Mutational analysis of a nanobody designed against a HIT domain-containing protein

The starting design was a 113-residue nanobody modelled against a HIT domain-containing protein from Pseudomonadota. It sat on a surface made mostly of loops, using all three complementarity-determining regions (CDRs) and part of its framework.

Target sequence: MAYDDQNIFARILRGELPAIKVYEDDQVLAFMDIMPQAEGHTLVIPKNPAVTLLDLAPEAAAYTIQIVQKVAQAMETALGVKGIVLMQLSGTVAGQTVPHVHFHLIPTNVHELGKHAATMGDQEKIKAQAELIKAALAAA

Starting design: EVQLVESGGGVVQPGGSLRLSCVASRISIGIIIMAWYRQTPGNQRDWLATIYTDGKAYYADSVKGRFTVSRDNAKNTVYLQMNSLRPEDTALYYCRDELGNYWGQGTLVTVSS

Residues are numbered sequentially along each chain, not by an antibody scheme. Binder Ile33, Glu98 and Leu99 gathered around target Ile8, while binder Tyr37 and Arg96 hydrogen-bonded to the backbone of target Gln6. Framework residues Tyr37 and Trp47 lay against target Arg11, and CDR2 covered target Leu17, Pro18, Ile34 and Met120. All structures and effects described here are model-based predictions, untested by experiment. Each variant was compared with its parent sequence, the best design up to that point.

The first variant was I33L/T53W/N101Y. Binder Ile33 had rested on target Ile8 and binder Thr53 on target Met120, while binder Asn101 had grazed target Thr97. In our computational screen, the combination was predicted to weaken binding. The variant could not be placed reliably and was dropped. Tryptophan may have been too bulky beside target Met120, but the three effects could not be separated.

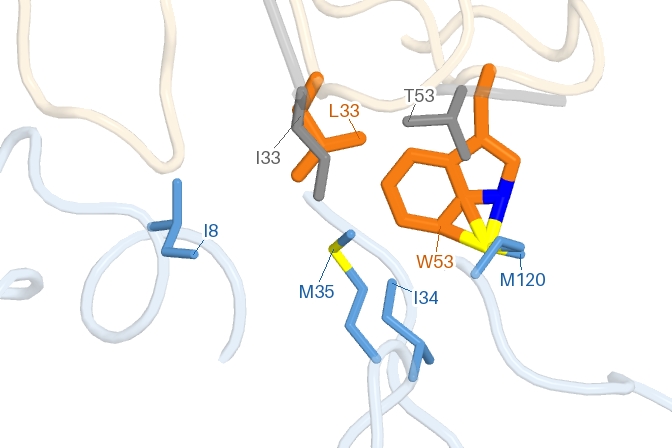
T53W and I33L near target Ile8, Ile34, Met35 and Met120, with old side chains in gray, new ones in orange and target residues in blue. Dashes in these pictures mark polar contacts in a single prediction; the text counts only contacts that most of the models share.

T53P changed only the CDR2 threonine that touched target Met120. Once it was introduced, the predicted interaction strengthened greatly. Pro53 contacted target Met35 as well as Met120, and neighboring binder Asp54 now also met Met120. The compact, nonpolar ring probably suited the two methionines, and its restricted backbone may have steadied the loop. This variant became the parent sequence.

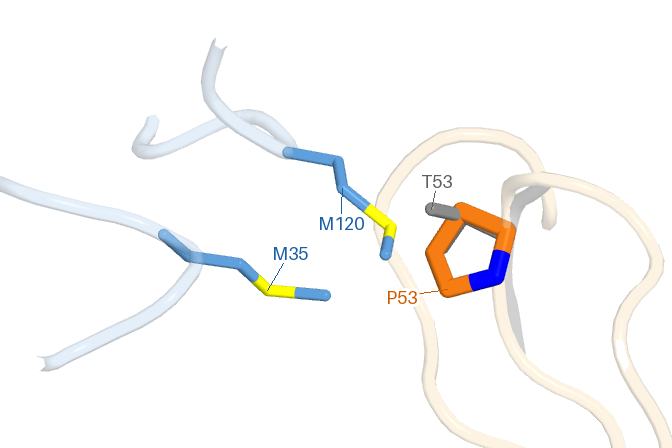
T53P beside target Met35 and Met120.

D54V/G100Y replaced the binder aspartate lying against target Met120 and a CDR3 glycine that brushed target Thr97. The pair made predicted binding much weaker and was not kept. No dependable binding mode emerged. Aspartate and glycine both accommodate tight turns, so either replacement could have distorted its loop.

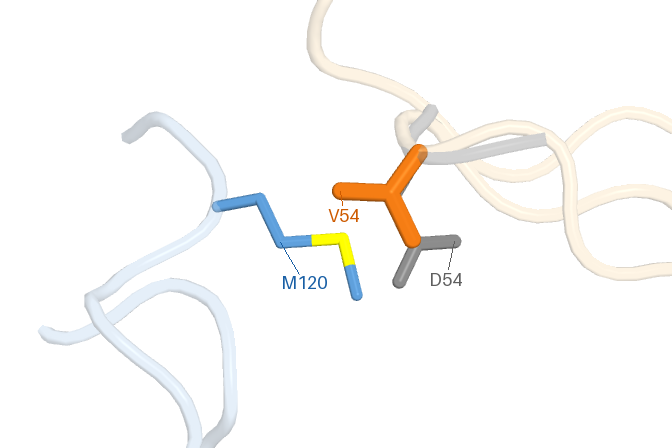
D54V near target Met120, with the variant overlaid on the parent's pose.

T50P altered the CDR2 threonine in contact with target Leu17. After this mutation, the binder was expected to hold the target far more loosely than the parent did, and its position became uncertain. Residue 50 normally lies in a β-strand, where proline would remove a backbone hydrogen-bond donor, which may explain the contrast with loop position 53. Thr50 was retained.

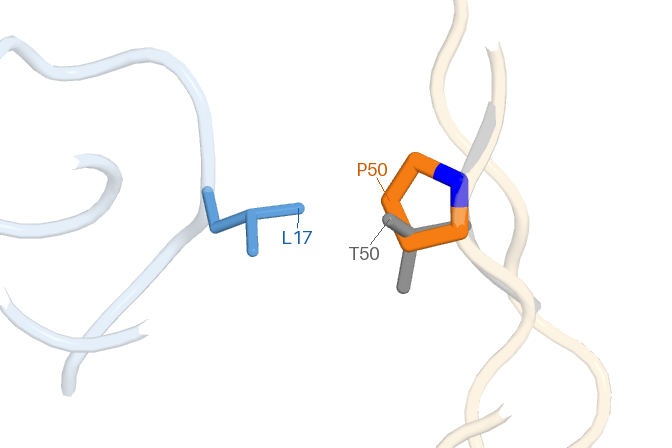
T50P near target Leu17, superimposed on the parent's pose.

Next came I29L/R96K/L99M. Binder Ile29 had no persistent target contact, Arg96 bonded to the backbone of target Gln6, and Leu99 touched target Ile8 and Met35 while its backbone bonded to target Thr97. For predicted binding, the combination was beneficial. Both hydrogen bonds survived, Met99 touched target Ile8 and Val98, and binder Tyr37 gained packing against target Gln6. Flexible methionine may have fitted this nonpolar patch better, although no mutation was isolated. All three entered the parent sequence.

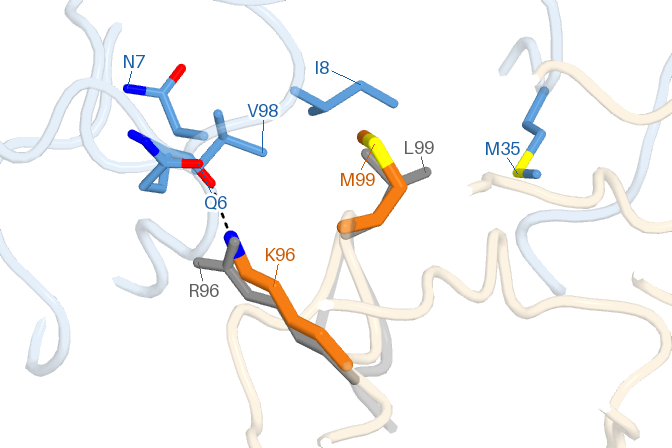
L99M and R96K among target Gln6, Asn7, Ile8, Met35 and Val98.

I33L/E98L/M99L changed three binder residues surrounding target Ile8; Ile33 also reached target Met35, and Met99 target Val98. The screen predicted a large loss of binding, and the variant, which gave no reliable complex, was discarded. Leucine at 99 had been accommodated in earlier designs, so suspicion fell more on the other two mutations, or on reshaping the whole cluster at once.

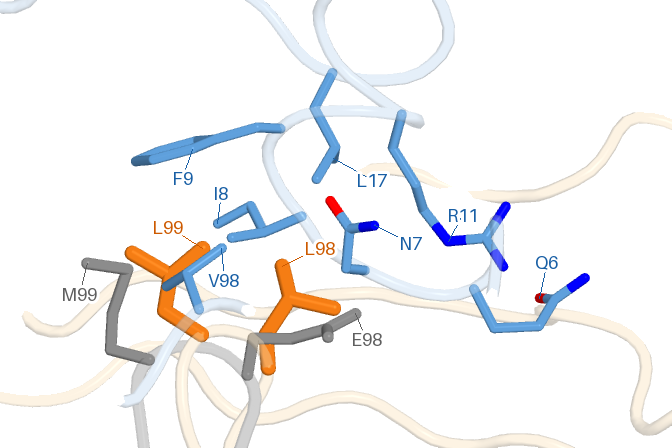
M99L and E98L, overlaid on the parent's pose, near target Gln6, Ile8, Arg11, Leu17 and Val98.

D54G removed the binder side chain that lay beside Pro53 against target Met120. With glycine in place, the modelled interaction weakened sharply, leaving no well-defined pose. Lost packing, a more flexible CDR2, or both could have been responsible. Asp54 stayed.

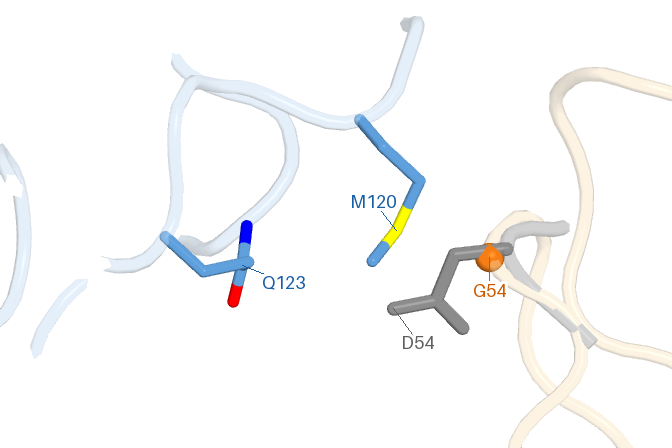
D54G near target Met120 and Gln123, shown in the parent's pose.

I31V/I32L modified CDR1, where Ile31 rested against target Ala118 and Thr119 and Ile32 had no consistent target contact. The pair made predicted binding stronger and was carried forward. Val31 only skimmed target Met35, Ala118 and Thr119, and Leu32 still made no lasting contact, so the contacts did not explain the gain.

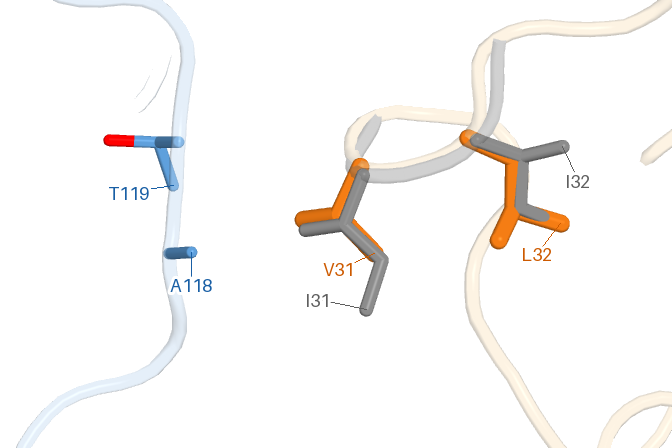
I31V and I32L beside target Ala118 and Thr119.

V31K/Y58L exchanged that lightly engaged valine and the CDR2 tyrosine covering target Leu17 and Pro18. Afterwards, the binder was predicted to grip the target much more loosely than the parent did, and no trustworthy placement was found. Leucine may have been a poor substitute for a broad aromatic ring against proline, although the new charge at 31 could also have contributed. Neither mutation was kept.

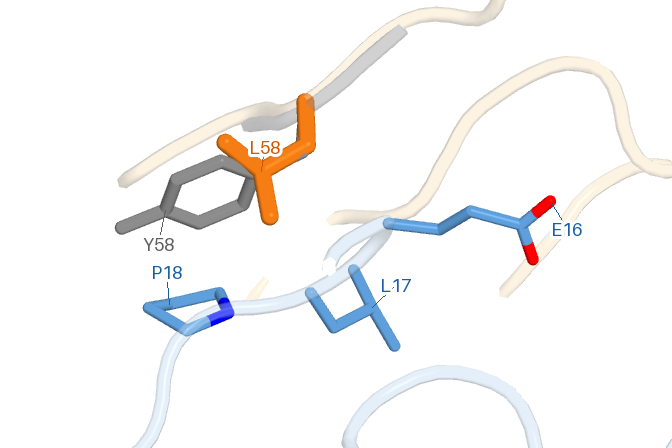
Y58L near target Glu16, Leu17 and Pro18, laid onto the parent's pose.

K96L replaced the CDR3 lysine that hydrogen-bonded to the backbone of target Gln6. In terms of computed binding, it was highly detrimental and was rejected. Leu96 made no stable target contact, and packing was lost between binder Tyr37 and target Arg11 and between binder Asn101 and target Pro99. Binder Arg45 traded its backbone hydrogen bond to Gln6 for packing there and a salt bridge with target Asp4, while the backbone of binder Trp47 bonded to Gln6. Removing the donor apparently shifted the interface, and the new contacts did not compensate.

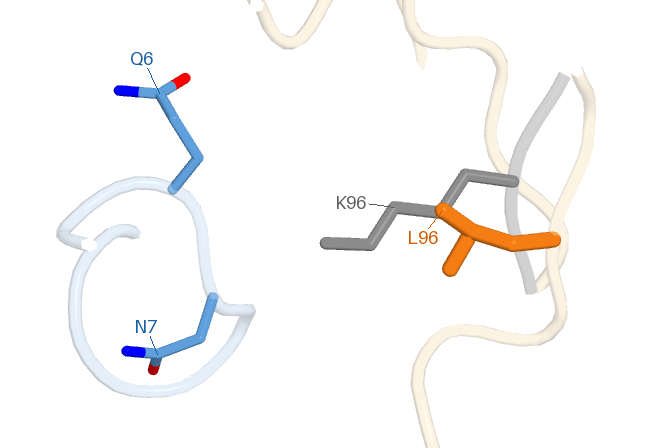
K96L beside target Gln6 and Asn7.

V31L enlarged the binder valine that lightly touched target Met35, Ala118 and Thr119. In the screen, it was predicted to leave binding essentially unchanged. Leu31 settled against Thr119, suggesting that closer packing at this edge offered little. The parent kept Val31.

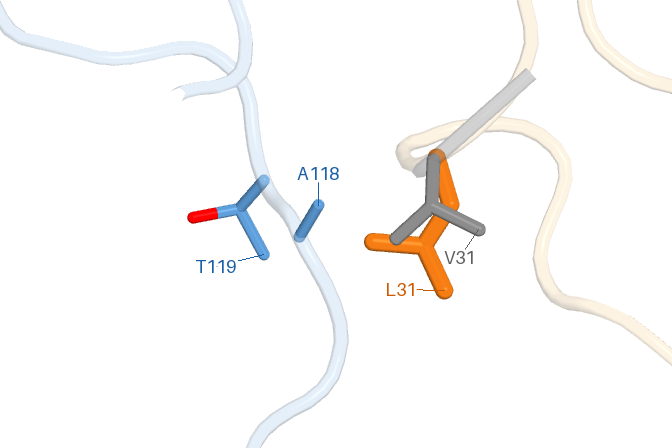
V31L beside target Ala118 and Thr119.

N101R changed the CDR3 asparagine that, in this parent, lay against target Pro99. Once arginine was introduced, the predicted interaction weakened. Arg101 reached target Thr92 instead, and target Gln6 lost its packing with binder Tyr37 and its hydrogen bonds with binder Arg45 and Lys96. The longer, charged side chain may have nudged the binder away from Gln6. Asn101 was retained.

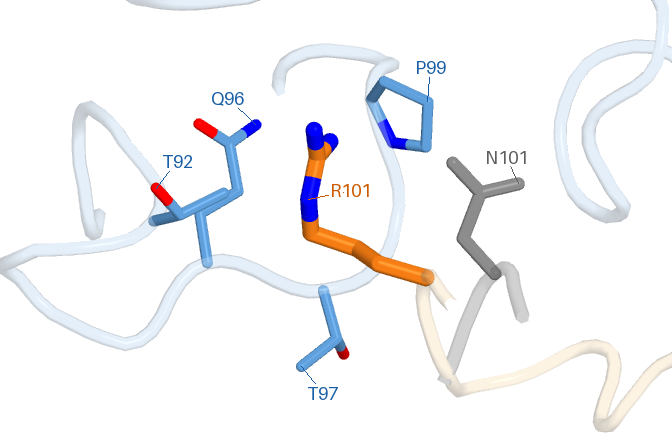
N101R among target Thr92, Gln96, Thr97 and Pro99.

Y52N substituted the CDR2 tyrosine that leaned on target Ile34. It made computed binding far weaker, with no convincing arrangement of the complex, and was set aside. A small polar amide probably could not cover the isoleucine as the aromatic ring had.

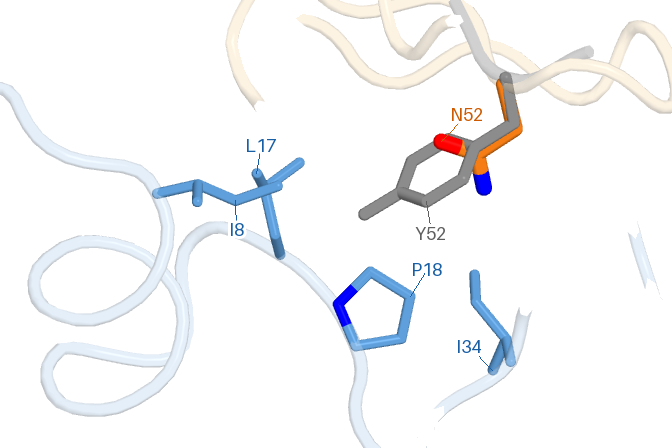
Y52N, superimposed on the parent's pose, near target Ile8, Leu17, Pro18 and Ile34.

T50L/G100P altered binder Thr50, which contacted target Leu17, and binder Gly100, which grazed target Thr97. After these mutations, the modelled hold on the target was far looser than the parent's. The variant had no reliable pose and was not pursued. Leucine may have crowded the space by Leu17, or proline may have bent CDR3 next to the backbone bond to Thr97.

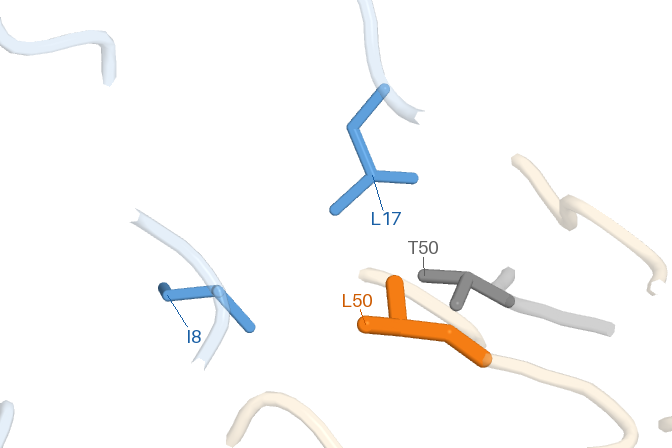
T50L near target Ile8 and Leu17.

K96W put tryptophan in place of the binder lysine bonded to the backbone of target Gln6. As far as predicted binding went, it was strongly detrimental, and lysine was kept. Trp96 found no steady partner, binder Tyr37 lost its packing on Gln6, binder Arg45 lost its bond to Gln6, and binder Asn101 left target Pro99. As with leucine, the likely cause was the absence of a flexible, positively charged donor able to reach the target backbone.

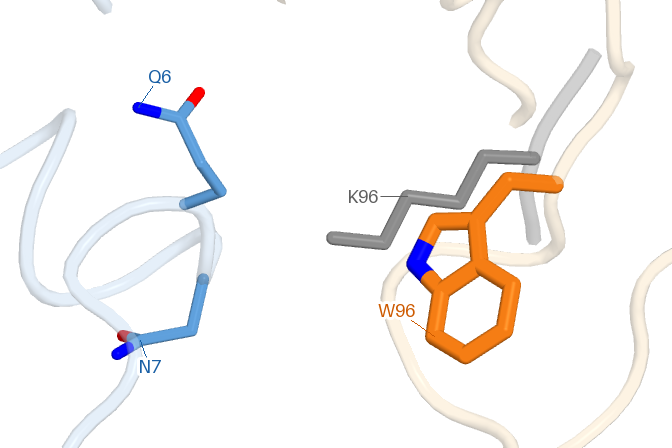
K96W beside target Gln6 and Asn7.

The best design overall was I29L/I31V/I32L/T53P/R96K/L99M. It was predicted to bind far better than the starting design, and its interface was modelled with confidence.

Final design: EVQLVESGGGVVQPGGSLRLSCVASRISLGVLIMAWYRQTPGNQRDWLATIYPDGKAYYADSVKGRFTVSRDNAKNTVYLQMNSLRPEDTALYYCKDEMGNYWGQGTLVTVSS

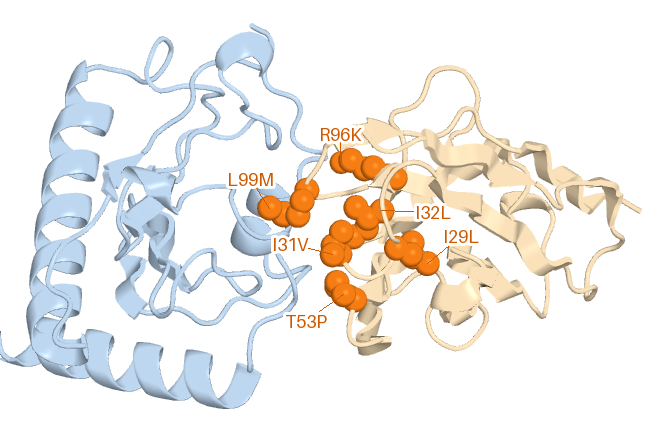
The whole final complex, with the target in pale blue, the binder in pale orange and side chains that differ from the start as orange spheres.

Taken together, the predictions favored a binder that combined a polar anchor at target Gln6 with fitted packing over the nearby nonpolar residues. The anchor called for a long, positively charged donor at binder position 96, lysine in the best design, supported by framework Tyr37 and Arg45, with Trp47 against target Arg11 and Glu16. Binder Ile33, Glu98 and Met99 surrounded target Ile8, and asparagine was preferred to arginine at 101, beside target Pro99. In CDR2, the models favored proline at 53 against target Met35 and Met120, aspartate at 54 and an aromatic ring at 52 over target Ile34, with the small Thr50 and aromatic Tyr58 covering target Leu17. Binder position 31 accepted valine or leucine about equally.

The predictions argued most directly against large hydrophobic residues at binder position 96, proline at 50, asparagine at 52, glycine at 54 and arginine at 101. Replacing binder Ile33, Tyr58, Glu98 or Gly100 was also disfavored, but that evidence came only from variants carrying several mutations.